User: The target is a phosphohydrolase from a Prolixibacteraceae bacterium, possibly one domain of it: MSILDLSIETGIIKTLSGKQFSLFEPAPEMIDILDIAAGLANKGHFSGLTPWFFSIAQHSIMVCDEFSFCDFSIDPKLKLLALLHDAAEAYIGDMIKPLKVRIPQFLEIEERIMKAICCRYNLDYSSLHLIKSTDIFIQEVEYNAFYRGGKLTYMNPQQAKNVFLDRFKEYYQEKV

The starting design is a 64-residue minibinder: MTLEEKLIKIAEEFKKEYGLSDKDVDGMVQFGLLYAQSLGKDDLSDEEIEEIFNKFIKIYKEFR

Modelled complex:
Amino acid sequence: MSILDLSIETGIIKTLSGKQFSLFEPAPEMIDILDIAAGLANKGHFSGLTPWFFSIAQHSIMVCDEFSFCDFSIDPKLKLLALLHDAAEAYIGDMIKPLKVRIPQFLEIEERIMKAICCRYNLDYSSLHLIKSTDIFIQEVEYNAFYRGGKLTYMNPQQAKNVFLDRFKEYYQEKV
Amino acid sequence: MTLEEKLIKIAEEFKKEYGLSDKDVDGMVQFGLLYAQSLGKDDLSDEEIEEIFNKFIKIYKEFR
């Protein structure tokens, strides 16, 4: 049985950190921030349908940083939730919303992965709705840059990965 | 007057009207600069700035 056949049969993949990750039954101990940071930094936002490479990691940094600028709440958990709001896409990719809403099984898989991530980092999954307005606002900024002749600062994958990890370390308070 | 100076001036008016902090003003100015950059603009009209800052206030009220 090939490596591909085994992963199809089990739903278990190997990640950059060396961990085995279950796509269909994710658990918090399978989550590693290095896998998330690399996965988001190496994947294009908007399914890569942009005039230049713009990573999911860069998008996540921008959403997180908007909370810092606005002084809404200095709750590190909300800042971290903003940084990680698309973190499931590190494992399953960015699917454009018109397609995703037609595939309810994909939405269920994404939800389970996101819940495992929230559990791993002691975050409240139900608080994701608080990120929504800021995420939409950042998407408008991105749309202006991509489709209205505008600009955004360019981050290559390594820069985006490093900045993402720096934000994670800033807001994650690990408990013993 | 630079865009940043115009943003600061209008943000200070919003600070007074809505009881915002100096950190809120800094956030509004940084967001206005980001928004102008995203449009490829070196400047924004007073009306555009006010519209952007009203979006900020709407988000601000959701968390206050």

Where does it sit?

Model: Its second and third helices lie against two stretches of the target. One includes Glu66, Phe67, Phe69, Cys70, Asp71 and Phe72. The other runs from Leu130 through Phe137, Glu140, Val141 and Asn144 to a loop carrying Arg148 and Lys151. Every structure and binding effect described here is computed, not measured.

User: What does L39Y do to the binder?

Model: Leu39, on the second helix, rests against the target's Asn144. Computed binding goes down sharply with tyrosine. The mutant has no reliable placement on the target, so it is only an inference that the ring is too bulky.

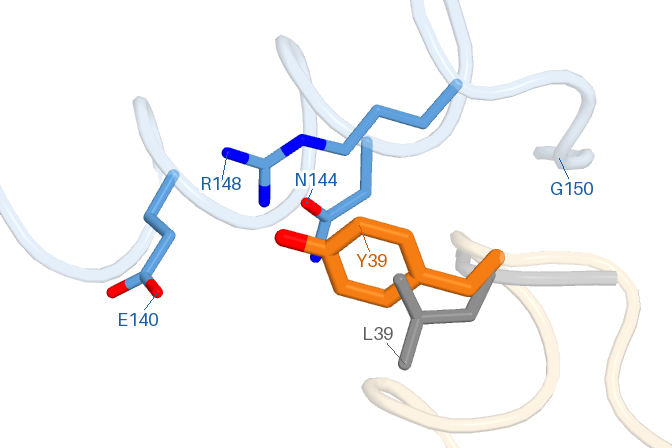
L39Y overlaid on the earlier pose, with the old side chain gray, the new one orange, and target residues including Asn144 and Arg148 blue. Throughout, dashed lines are the polar contacts of just the one model drawn; only those that persist from model to model count as bonds in the text.

User: And G27Y/M28N?

Model: Both second-helix residues graze the target's Phe69, and Gly27 also grazes its Cys70. The mutant is a poorer predicted binder, and its position is uncertain. Tyrosine may crowd the interface, or asparagine may weaken the helix.

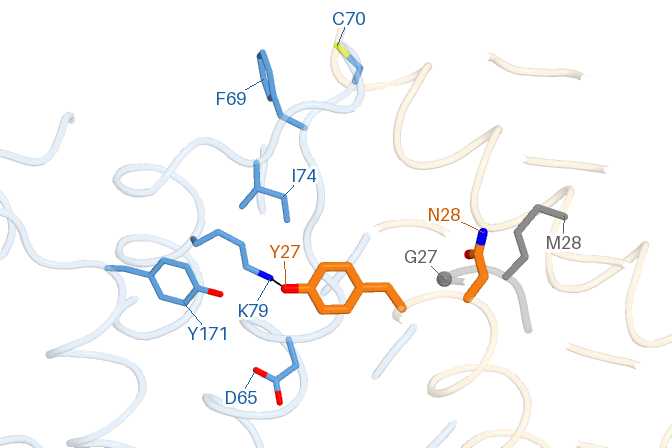
G27Y/M28N near target residues Asp65, Phe69 and Cys70.

User: What about G27W/S38E?

Model: Besides Gly27, this replaces Ser38, which nestles against the target's Val141, hydrogen-bonds to Asn144 and makes a backbone hydrogen bond with Ala145. Predicted affinity is lower. No dependable complex emerges, and either larger side chain could be short of room.

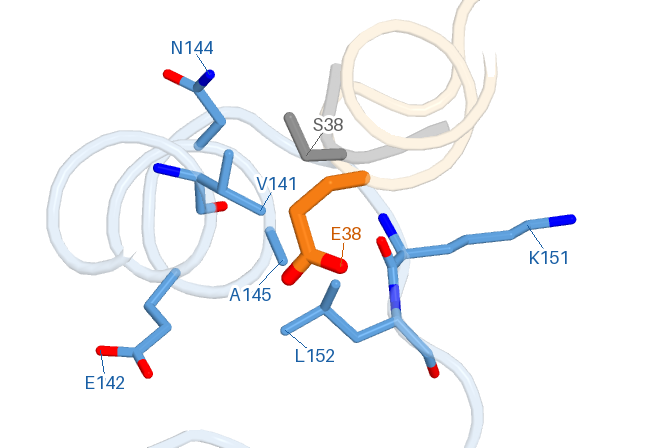
S38E overlaid on the earlier pose, near target Val141, Asn144 and Ala145.

User: How does Q37M fare?

Model: Gln37, on the second helix, leans on the target's Lys151, and their backbones share a hydrogen bond. The mutant is far inferior by the score and cannot be placed confidently. Methionine could make the same backbone bond, so the polar side chain may matter.

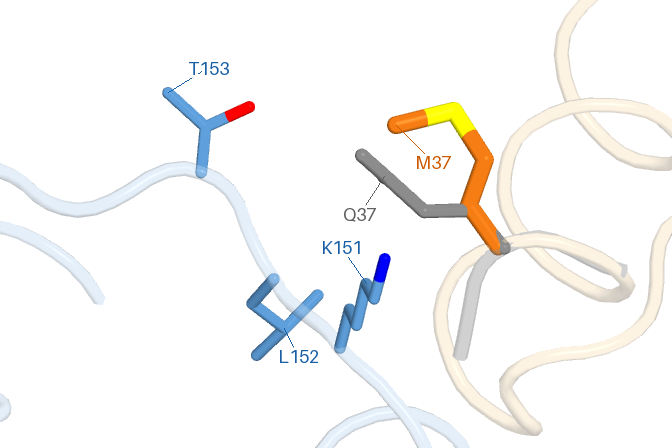
Q37M overlaid on the earlier pose, beside target Lys151, Leu152 and Thr153.

User: What happens with R64F?

Model: Arg64, at the binder's tail, only brushes the target's Asp71. Computed binding goes down, leaving the pose uncertain. Losing a positive charge near that acidic residue is one possible cause.

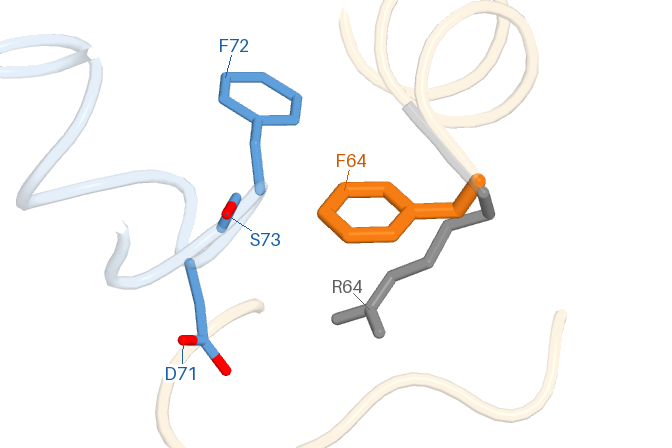
R64F overlaid on the earlier pose, by target Asp71, Phe72 and Ser73.

User: And K23A/L34M?

Model: On the second helix, Lys23 lightly contacts the target's Phe69 and Asp71, while Leu34 sits against its Val141. This is a much poorer predicted binder, with no trustworthy pose. Either the lost charge or the loss of leucine's branched shape could be responsible.

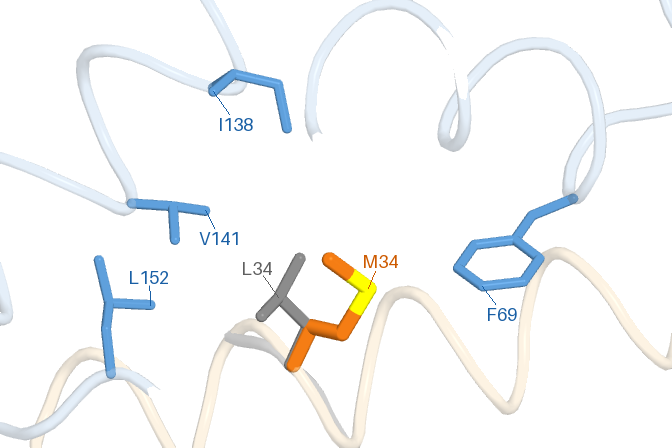
L34M overlaid on the earlier pose, near target Ile138, Val141 and Leu152.

User: What does F31V do?

Model: Phe31, midway along the second helix, lies against the target's Glu66 and Phe137. Predicted affinity is lower with valine. Its contacts are uncertain, but it is probably too short to bridge the two stretches.

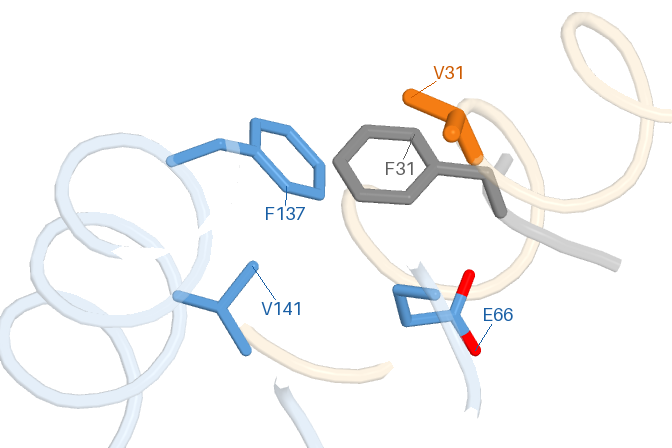
F31V with target Glu66, Phe137 and Val141.

User: What about Q30V?

Model: Gln30, next along that helix, has no lasting contact with the target. The mutant is inferior by the score and lacks a reliable pose. Contacts do not explain this, though valine generally suits helices less well than glutamine.

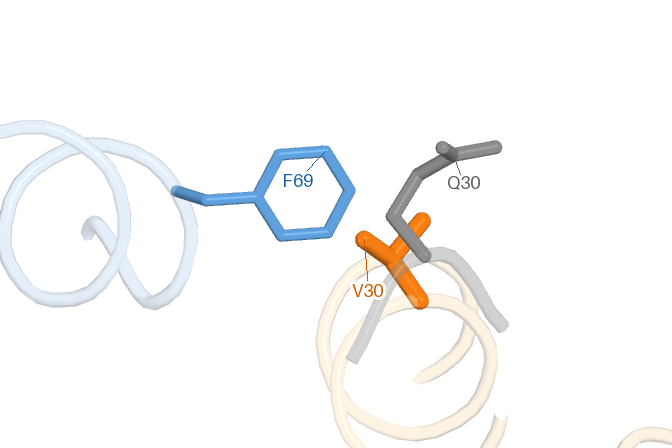
Q30V beside target Phe69.

User: And Q30H?

Model: This replaces the same unengaged glutamine, and computed binding goes up. His30 hydrogen-bonds to the target's Glu66 and rests on its Phe69, while binder Asp24 gains a hydrogen bond to the backbone of target Asp71. A polar ring seems to suit the neighbouring acid and aromatic together, as valine cannot. This becomes the best design so far.

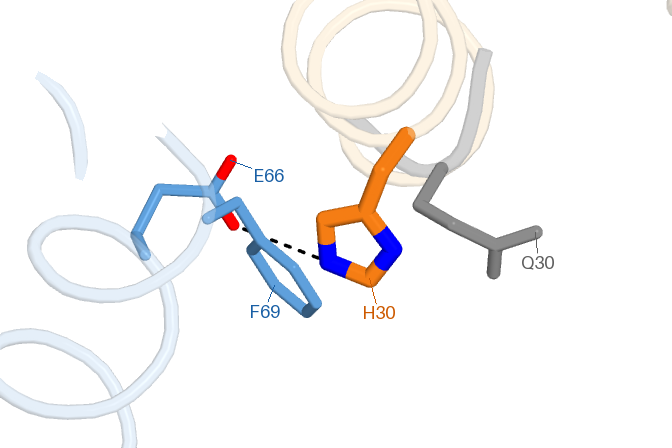
Q30H with target Glu66 and Phe69.

User: What does Q37M do with His30 present?

Model: Gln37 still shares a backbone hydrogen bond with the target's Lys151. Predicted affinity is lower than for the best design so far. Methionine lies against target Leu152 instead, and binder Lys23 loses contact with target Cys70. The new hydrophobic contact apparently does not repay the losses.

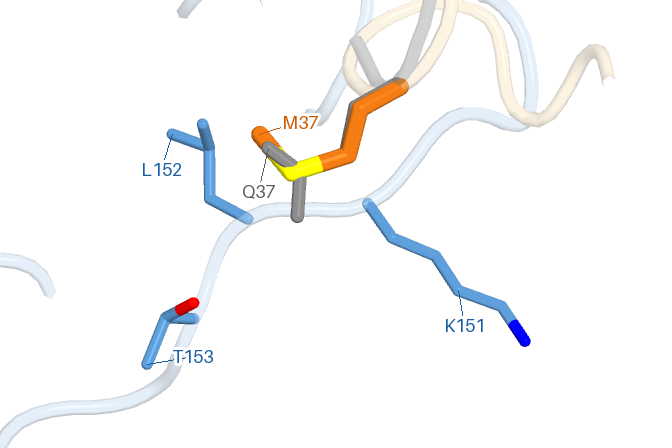
Q37M near target Lys151, Leu152 and Thr153.

User: How about L7M/V25A?

Model: Neither Leu7, on the first helix, nor Val25, on the second, steadily touches the target. The mutant is a better predicted binder, so both substitutions join Q30H.

The new residues make no steady contact either. Binder Phe31 gains target Glu140, binder Tyr35 trades Phe137 and a hydrogen bond to Glu140 for Asn144 and a hydrogen bond to Arg148, and Ser38 loses its backbone bond to target Ala145. The effect is presumably indirect, perhaps through helix packing, and neither substitution can be credited alone.

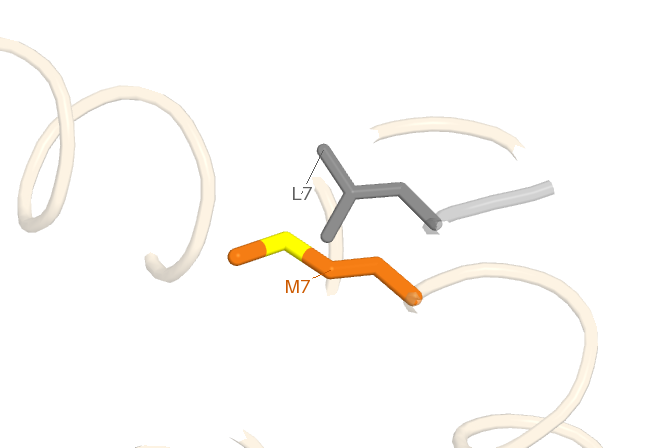
L7M, with no target residue close enough to draw.

User: And Q37M on this background?

Model: Here Gln37 only skims the target's Lys151. Computed binding goes down steeply. Methionine scarcely reaches target Gly150, Lys151 and Leu152. Binder Phe31 and Phe63 lose target Glu140 and Ser133 respectively, and Ser38 loses a hydrogen bond to target Val141's backbone. Losses on three backgrounds suggest that glutamine helps seat this end of the helix.

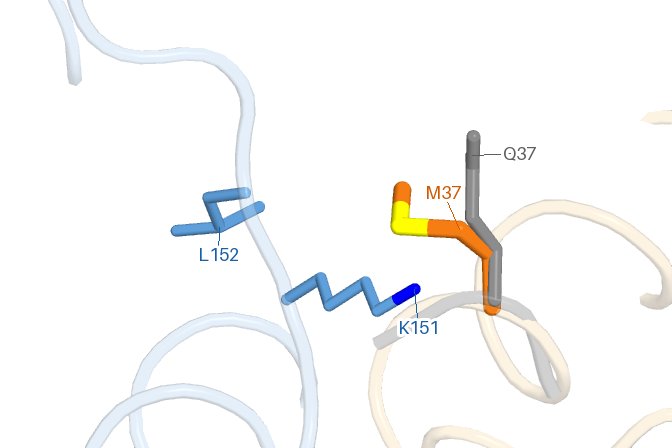
Q37M beside target Lys151 and Leu152.

User: What does S21Y do?

Model: Ser21, in the loop before the second helix, hydrogen-bonds to the target's Asp71. Predicted affinity is about the same, and the substitution is not kept. Tyrosine hardly meets Asp71 and the binder shifts, its Leu34 gaining target Met62 and Glu66 as its His30 leaves Phe69. Gains and losses may cancel.

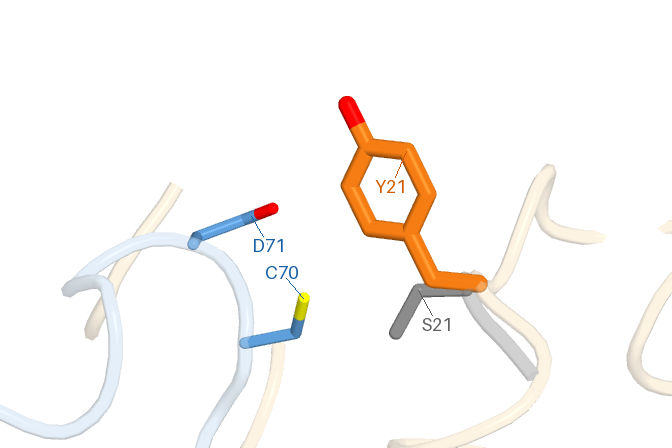
S21Y near target Cys70 and Asp71, with the old binder overlaid on the new pose.

User: What about L39F?

Model: Leu39 now touches the target's Asn144 and Arg148. By the score, the mutant is far inferior. Phenylalanine keeps both partners, but the binder moves and its Tyr35 loses them. Together with L39Y, this suggests that an aromatic ring fits poorly here.

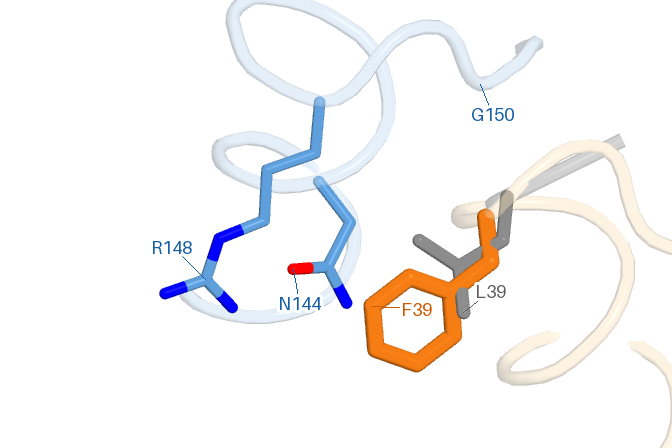
L39F with target Asn144, Arg148 and Gly150.

User: And D24N?

Model: Asp24, early in the second helix, holds its negative charge close to the target's Asp71. Predicted affinity is much higher with asparagine, making this the best design so far.

Asn24 hydrogen-bonds to the backbone of target Cys70 and Asp71. The pose shifts, bringing binder Phe31 from target Glu140 to Glu66 and Cys70, and returning Tyr35 from target Asn144 and Arg148 to Phe137. The likely reason is that the amide removes repulsion and adds a hydrogen-bond donor at nearly the same size.

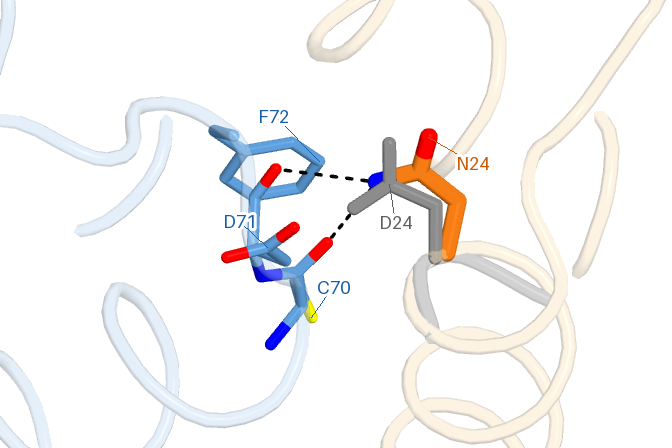
D24N by target Cys70, Asp71 and Phe72, with the old binder overlaid on the new pose.

User: How does K55N/F63I fare?

Model: On the third helix, Lys55 forms a salt bridge with the target's Glu140, and Phe63 sits among its Phe67, Phe72, Ser73 and Leu130. The pair gives a poorer predicted binder. Asn55 merely grazes target Phe137, while Ile63 meets Phe67, Cys70 and Ile74. The missing salt bridge, the missing ring or both may account for it.

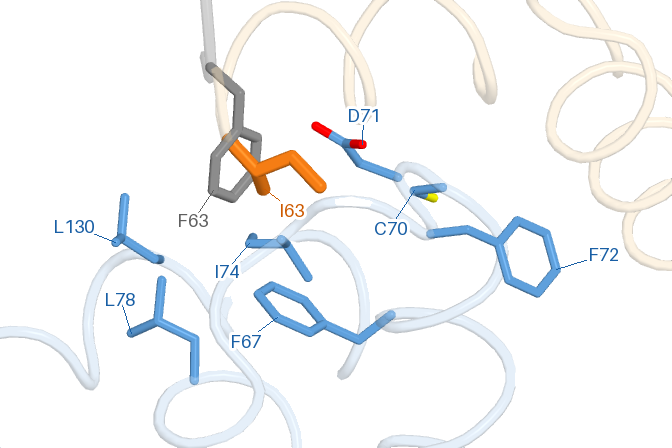
F63I among target Phe67, Cys70, Phe72, Ile74 and Leu130.

User: What happens with S38L?

Model: Ser38 sits against the target's Val141, with hydrogen bonds to Asn144 and the Ala145 backbone. Computed binding goes down a long way, and no reliable pose remains. Leucine lacks the hydroxyl and is probably too large where the backbones approach so closely.

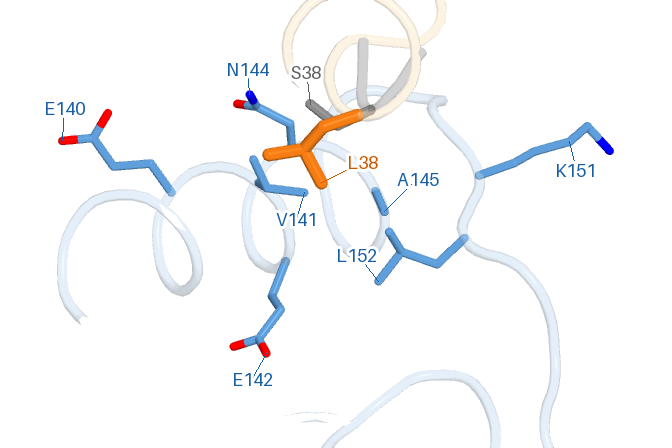
S38L overlaid on the earlier pose, near target Val141, Asn144 and Ala145.

User: And G27F?

Model: Gly27 makes faint contact with the target's Glu66, Phe69 and Cys70. This mutant is a far poorer predicted binder. The ring reaches target Phe69 and Phe137, but the binder shifts, its Asn24 losing the bond to Asp71 and its His30 leaving Phe69. Glycine seems to allow a close approach, which also fits the mutants containing G27Y and G27W.

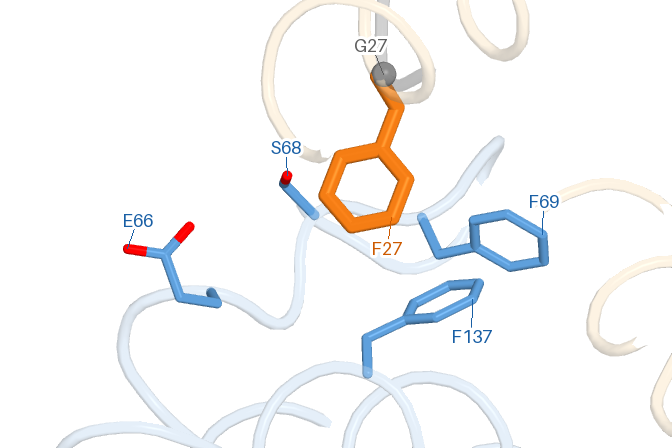
G27F near target Glu66, Phe69 and Phe137, with the old binder overlaid on the new pose.

User: What does F56I do?

Model: Phe56, on the third helix, presses against the target's Cys70 and Phe72. Predicted affinity is much lower. Isoleucine contacts target Phe137 instead, and binder Asn24 exchanges its backbone partners Cys70 and Asp71 for Phe69. The ring probably keeps the binder aligned with this target loop.

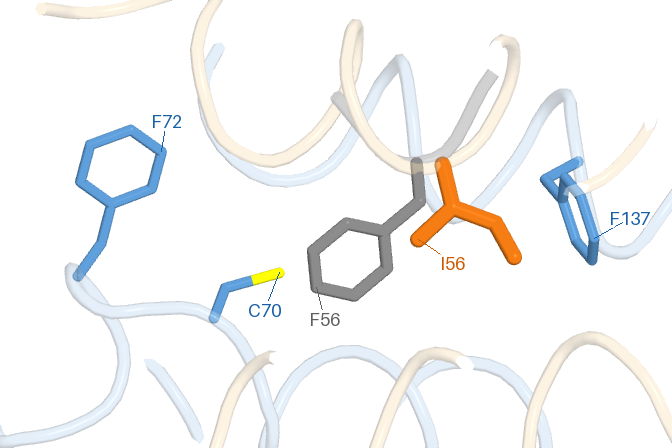
F56I with target Cys70, Phe72 and Phe137.

User: Which design comes out best overall?

Model: The one carrying L7M/D24N/V25A/Q30H, a far better predicted binder than the start, with a confidently modelled interface: MTLEEKMIKIAEEFKKEYGLSDKNADGMVHFGLLYAQSLGKDDLSDEEIEEIFNKFIKIYKEFR

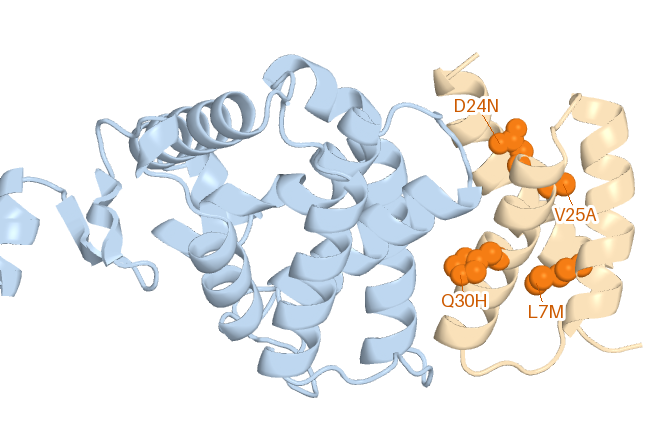
The final complex, with the target pale blue, the binder pale orange and the changed side chains as orange spheres.

User: What does this target want from a binder?

Model: The predictions favor a neutral amide at binder position 24, bonding to the backbone of target Cys70 and Asp71, and histidine at 30, facing target Glu66 and Phe69. They favor phenylalanine at 31, spanning target Glu66, Cys70 and Phe137, and at 56, against target Cys70 and Phe72. Small residues suit the close approaches, glycine at 27 and serine at 38, with glutamine at 37 and leucine at 39.

The binder's Lys55 and Phe63, supplying a salt bridge and aromatic packing, are supported only as a pair, as are Met7 and Ala25. Its Leu34, Tyr35, Ile59, Tyr60 and Glu62 also line the modelled interface, but none is changed alone.

The predictions argue against a negative charge beside target Asp71, aromatic rings at binder positions 27 and 39, bulk at 38, methionine at 37, and smaller branched side chains at 31 and 56.